Nanobody variants against a Bosea beta sandwich protein

The target was a glycosyl hydrolase family 30 beta sandwich domain-containing protein from Bosea. Its sequence, possibly a single domain, was: MLTGKGYLNLRDGHKTEVSYQFAADYDGHRAGYLHFDTAAFDDISFCRRLIVDCDDGSSVVVAVLNRGDKHLAVTGRVLALPVITD

The site combined a patch of beta strands with the neighbouring loops, and facing it was this 126-residue starting nanobody: EVQLVESGGGVVQPGGSLRLSCAASGFDLKIEQMYWYRQAAGIERELIASITFAGRIYYVKSVKGRFTISRDNSENTMYLQMNSLRAEDTGLYYCAKRNYIFDEDNDDDVRVLLYWGQGTLVTVSS

Predicted starting complex, target first:
């Protein structure tokens, strides 16, 4: 179980602080919860893939499975280290 | 617009010290995952250190115990204190942050690129 603080990157460029709770898995797959006050956001904010920057240095691209008042249920994968460009 | 400017490089003897700075603008450094890379002549850029927004720090083995990453969120600036420098530390030093690219036509195609600056040159020679 991987837990910590993170920032959820929204498609409009804003970030919101979350508490994440992921089951540890091999091959970079993640499933679990992002805890925050979801009521401030429209449903469309969560209908496409999003990115969570985690306090351990990893980033996870997630898809939202379900929305509650205080959490999103998500599944995703850890993003690979970026390709070097100028 | 995102901008990173490295400074503090120079020529130093083996065993010497330098402090590099990475001045950031166009984003808030305190909520970002930040990195130091270096590039010696003829080789690919390599990650040497990173710091998370929560202050968790990683160093590669070749610099651990000699280099110290830190940041000053009020000045939006990250630092790399380099001590006990060796000839193999010679190279161009870059700070970096992640940039996420979403494909509007393919939701599964998310790419990660780096923003970085022009670099600052560190030369360790006798």
């Amino acid at each position: 179980m991987l837990t910590g603080k993170g920032y959820l990157n929204l498609r409009d460029g804003h970030k919101t602080e979350v508490s994440y709770q992921f089951a540890a898995d091999y091959d970079g797959h993640r499933a679990g919860y992002l805890h925050f006050d979801t009521a401030a956001f429209d449903d469309i904010s969560f209908c496409r893939r999003l990115i969570v920057d985690c306090d351990d240095g990893s980033s996870v691209v997630v898809a939202v499975l379900n929305r509650g008042d205080k959490h999103l249920a998500v599944t995703g994968r850890v993003l690979a280290l970026p390709v070097i460009t100028d | 617009e995102v901008q990173l400017v490295e400074s503090g490089g120079g020529v130093v003897q083996p065993g010497g010290s330098l402090r590099l700075s990475c001045a950031a603008s166009g984003f808030d450094l305190k909520i970002e995952q930040m990195y130091w890379y270096r590039q010696a002549a003829g080789i690919e850029r390599e990650l040497i250190a990173s710091i998370t927004f929560a202050g968790r720090i990683y160093y590669v083995k070749s610099v651990k115990g000699r280099f110290t990453i830190s940041r000053d969120n009020s000045e939006n600036t990250m630092y790399l204190q380099m001590n006990s420098l060796r000839a193999e530390d010679t190279g161009l030093y870059y700070c970096a942050k992640r940039n996420y690219i979403f494909d509007e036509d393919n939701d599964d195609d998310v790419r990660v690129l780096l923003y970085w600056g022009q670099g600052t040159l560190v030369t360790v020679s006798s």

The target's strands presented Y7, K15, I51, D53 and S59. Its loops supplied the basic R11, R48 and R49, the acidic D55 and D56, and a nonpolar stretch from L79 to I84. Numbering runs sequentially along each chain and follows no antibody scheme. All structures and binding outcomes were predictions, with no experiment behind them. Each candidate made changes to the nanobody that was the running best and was compared with it.

The first candidate was Q33R/F53N. In CDR1, Q33 had hydrogen bonded to the backbone of target C54, while F53 in CDR2 lay across target K5 to Y7 and D53 to D55. The model expected binding to fall sharply. It could not place this nanobody reliably, so there were no new contacts to read. Losing the broad aromatic contact, the hydrogen bond or both may have been responsible.

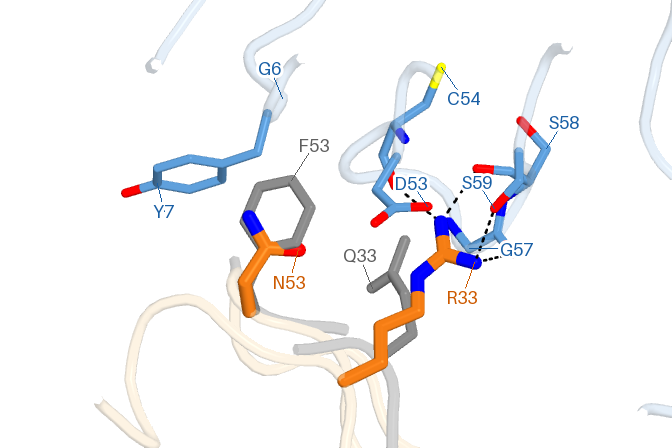
Q33R/F53N near target Y7, D53 and C54, with old side chains gray, new ones orange and target residues blue. Here and below, any dashes link polar atoms that lie close in one sampled model; some don't hold up in repeat predictions, and the text doesn't count them.

F53L/V112I changed the same ring and a CDR3 valine that touched target P82. This variant's affinity was estimated to be lower than that of the running best. The isoleucine added target L79 and L81, but the leucine missed target K5 and G6, perhaps because a branched side chain covers a strand less well than a flat ring.

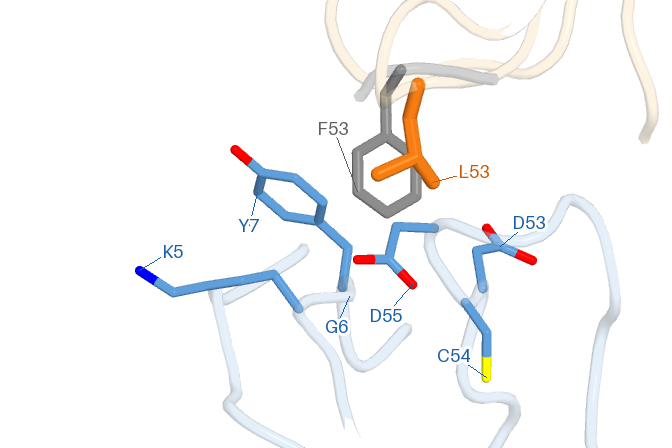
F53L beside target K5, G6, Y7 and D53.

In I31F/V110W, the old isoleucine had rested on target Y7 and K15, and the valine on target I51. Weaker binding was computed. Phenylalanine kept the isoleucine's partners, while tryptophan traded target I51 for V61. The added bulk may have fitted poorly at either position.

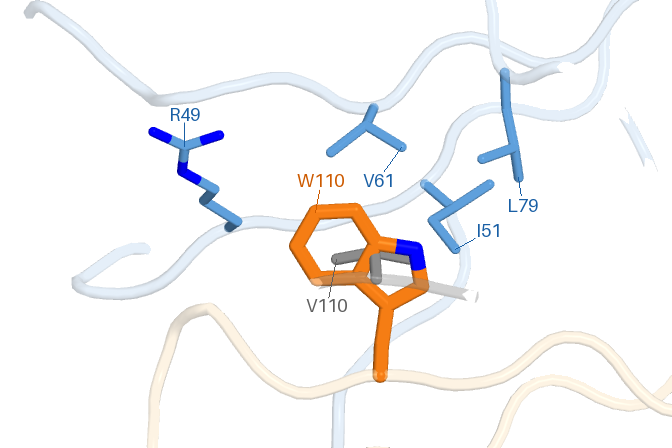
V110W among target I51, V61 and L79.

Y100R/F102M altered two CDR3 aromatics. The tyrosine had contacted target N9, I51 and L79 and hydrogen bonded to D53 and S59, and the phenylalanine had touched target R11 and I51. The model expected binding to hold. The pose shifted, leaving the arginine against target R11 and the methionine without a lasting partner. A new salt bridge from binder R98 to target D53 may have offset the losses.

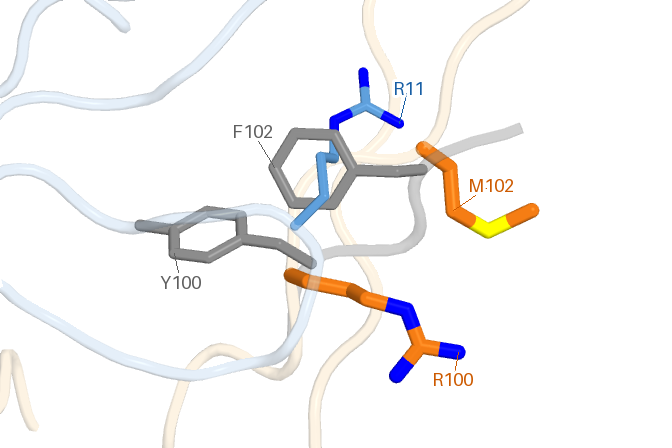
Y100R/F102M near target R11, with the old binder overlaid on the new pose.

E32F/D107T replaced two acids. The glutamate had paired with target K15, and the aspartate with target R11 and R48, besides hydrogen bonding to the R49 backbone. Estimated affinity fell below that of the running best. Phenylalanine still touched target K15 and threonine R48, but neither can form a salt bridge, which probably explained the decline.

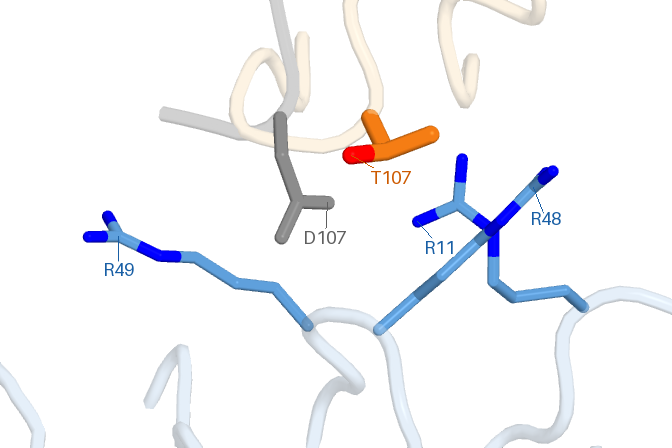
D107T facing target R11, R48 and R49.

Y100M/D107Y changed that aspartate again, along with the tyrosine bonded to target D53 and S59. The computed result was weaker binding. Methionine retained only target N9 and I51, while the new tyrosine leaned on target R48 and bonded to R11 through its own backbone. Lost polar interactions at either position could account for this.

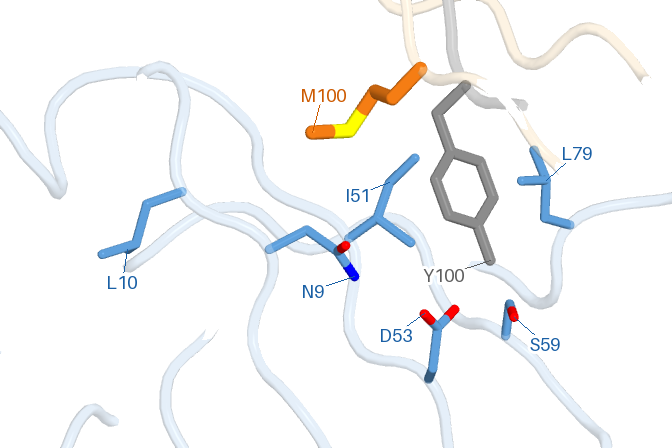
Y100M near target N9, I51, D53 and S59.

F102D/V110I replaced two residues that shared target I51, the ring also touching R11. Binding was expected to stay level. The aspartate formed salt bridges with target R11 and R48, and the isoleucine met target R11, L50 and I51. Binder D107 lost its own bridge to R11, so the charge pairing seemed largely redistributed.

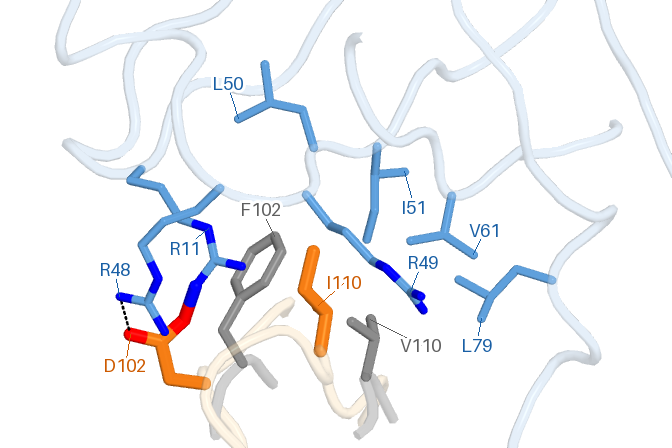
F102D/V110I with target R11, R48, L50 and I51.

V110Y changed only the valine on target I51. Its estimated affinity was close to that of the running best. Tyrosine reached target V61 and L79, while binder D107 let go of target R11 and R49. A ring could apparently fit here, with gains balancing losses.

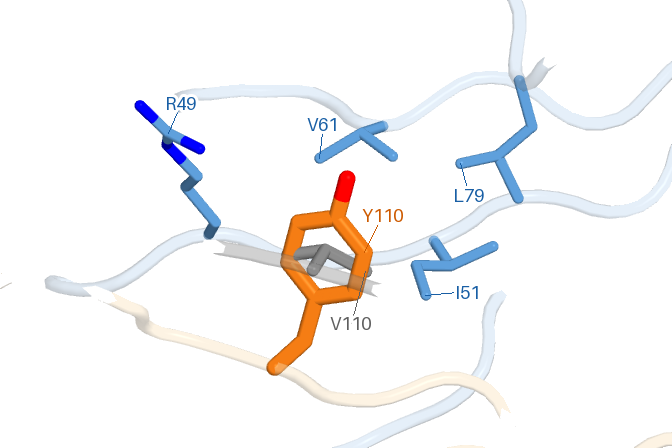
V110Y among target R49, I51, V61 and L79.

Y35R/F102L changed a CDR1 tyrosine with no consistent target contact and the ring on target R11 and I51. Binding was computed to weaken. Leucine kept both partners and arginine found none, so the contacts did not explain the result. The starting design remained the running best.

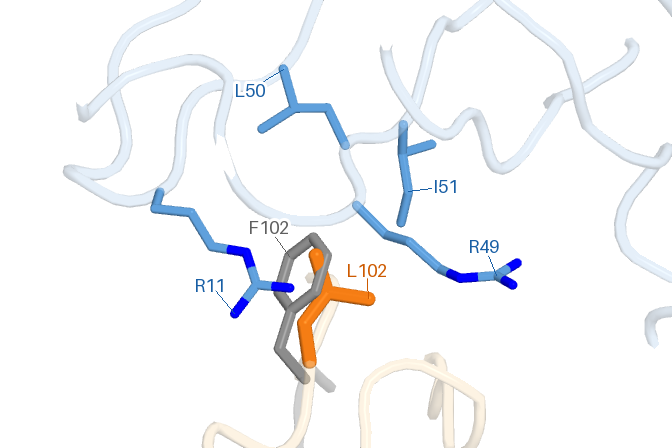
F102L beside target R11 and I51.

T52L/F102Y altered that ring together with a CDR2 threonine hydrogen bonded to the backbone of target D55. The model expected binding to rise, and both changes were carried forward. Leucine gave up the bond and touched target G57, tyrosine kept target R11 and I51, and binder V110 moved from target I51 to L79. These contacts offered no clear reason for the gain.

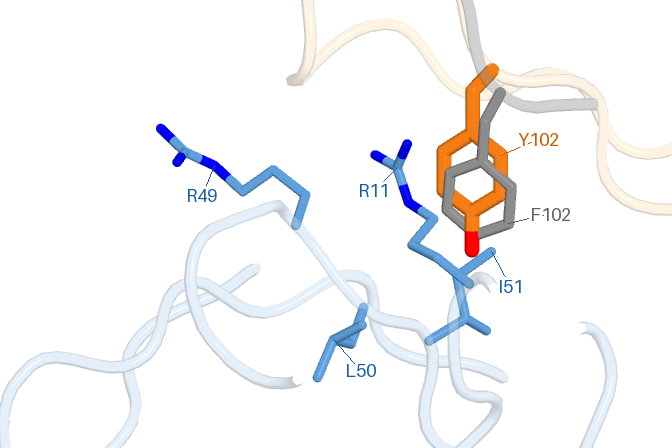
F102Y beside target R11 and I51.

In Y58R/R98L, the tyrosine had lacked a regular target partner, while the arginine had hydrogen bonded to target S59 and the G57 backbone and touched L81. Affinity was estimated to be higher, making this the running best. Binder R58 now met target I84, binder L98 lay against target L81 and P82, and binder Y35 gained packing and a hydrogen bond to the P82 backbone. Together the changes probably improved the fit along the nonpolar loop.

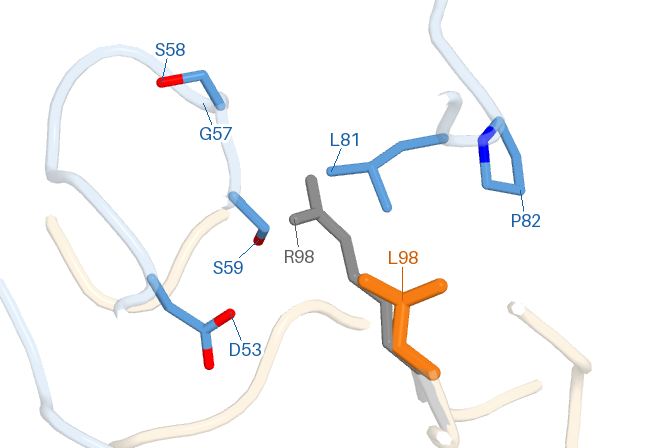
R98L near target G57, S59, L81 and P82.

E32Y/L98P replaced the glutamate paired with target K15 and the leucine on target L81 and P82. Weaker binding was computed. Tyrosine touched the lysine without balancing its charge, and proline made no persistent contact. Either loss could have mattered, and proline may also have distorted the base of CDR3.

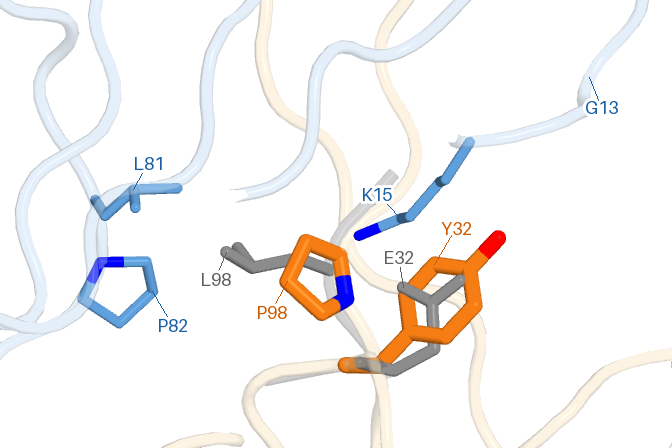
E32Y/L98P with target K15, L81 and P82.

For A54S/V112R, the alanine had sat against target D55 and the valine against target L79 and L81. The model expected binding to fall steeply. Serine kept D55, but arginine kept only L81, and binder Y35 and L47 both lost target P82. A long, charged side chain plausibly disrupted the nonpolar packing, although the serine's share was not separated.

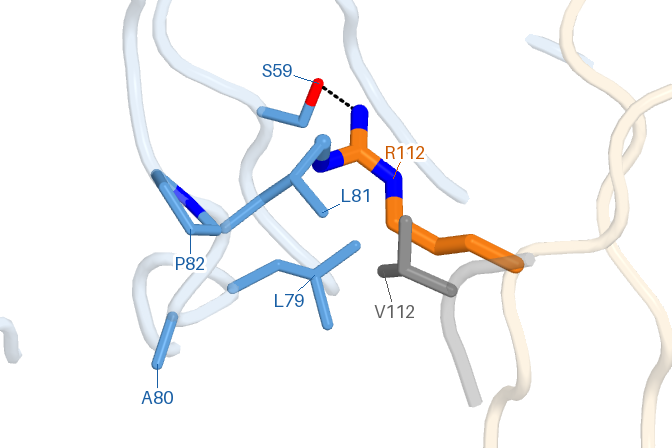
V112R beside target L79, L81 and P82.

R58N shortened the side chain resting on target I84. Estimated affinity stayed near that of the running best, which was retained. Asparagine touched the same residue, suggesting that this contact did not need a positive charge.

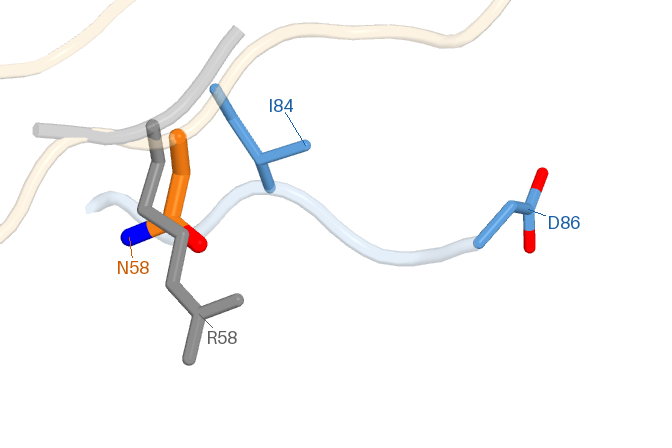
R58N near target I84 and D86.

L52T restored threonine in place of a leucine that only grazed target D56 and G57. Tighter binding was computed, and the change was kept. Threonine merely brushed G57, so contacts did not explain the gain, though a small polar residue may suit this acidic loop. The result suggested that F102Y had driven the earlier paired improvement, but the background had since changed.

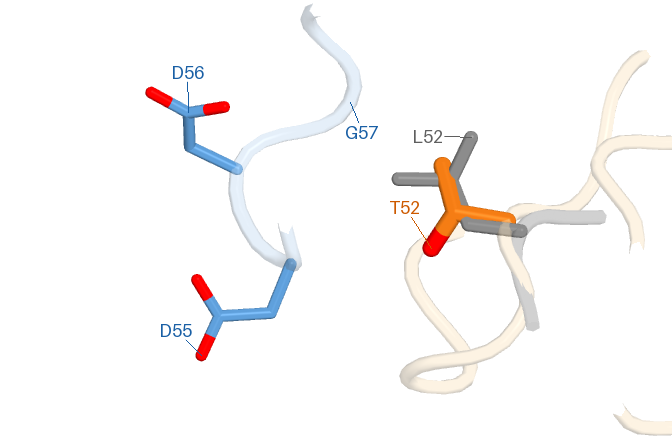
L52T beside target D55, D56 and G57.

I31P replaced the isoleucine on target Y7 and K15. The model expected binding to hold, and the running best was unchanged. Proline kept both partners, so a compact nonpolar residue seemed sufficient.

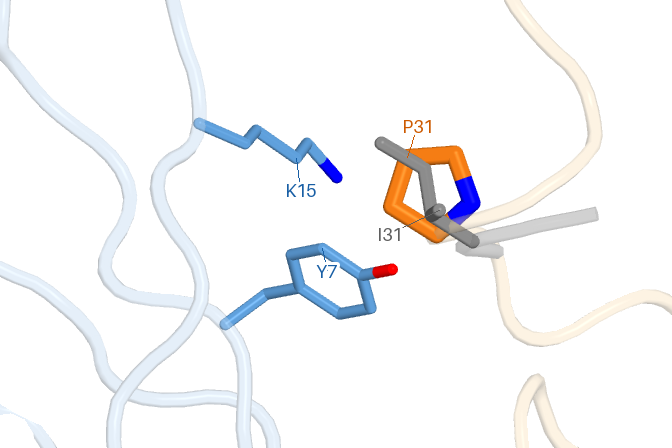
I31P against target Y7 and K15.

The best design overall carried Y58R/R98L/F102Y. It had a confidently modelled interface and was predicted to bind far better than the start. Its sequence was: EVQLVESGGGVVQPGGSLRLSCAASGFDLKIEQMYWYRQAAGIERELIASITFAGRIRYVKSVKGRFTISRDNSENTMYLQMNSLRAEDTGLYYCAKLNYIYDEDNDDDVRVLLYWGQGTLVTVSS

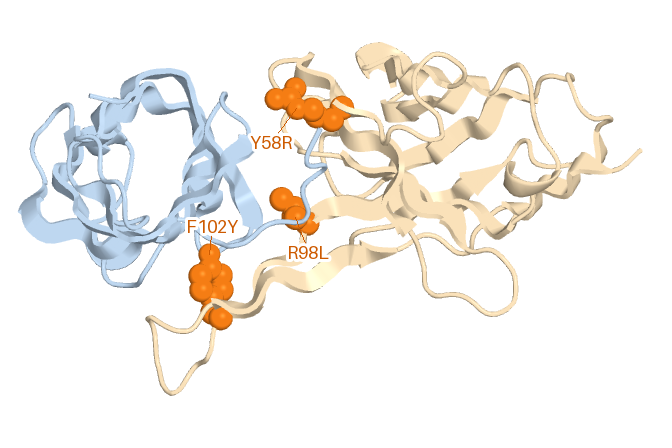
The whole final complex, with the target pale blue, the binder pale orange and side chains differing from the start as orange spheres.

The predictions favored a binder that covered the target's L79 to I84 loop with mostly nonpolar side chains, namely L98, V110, V112 and L114, supported by Y35 and framework L47 and V60. They favored binder aromatics over the strands, with F53 on target Y7, and Y100 and Y102 around target I51, although some paired replacements at 100 and 102 were tolerated when new salt bridges formed. They also favored acids opposite the basic residues: binder E32 at target K15, and binder E104, D107 and D108 at target R11, R48 and R49.

On the binder, threonine was preferred to leucine at 52, while 31, 58 and 110 allowed some variety. The changes to avoid, all inferred from pairs, were removing the ring at 53, neutralizing 32 or 107, placing proline at 98, and putting arginine at 35 or, especially, at 33 or 112.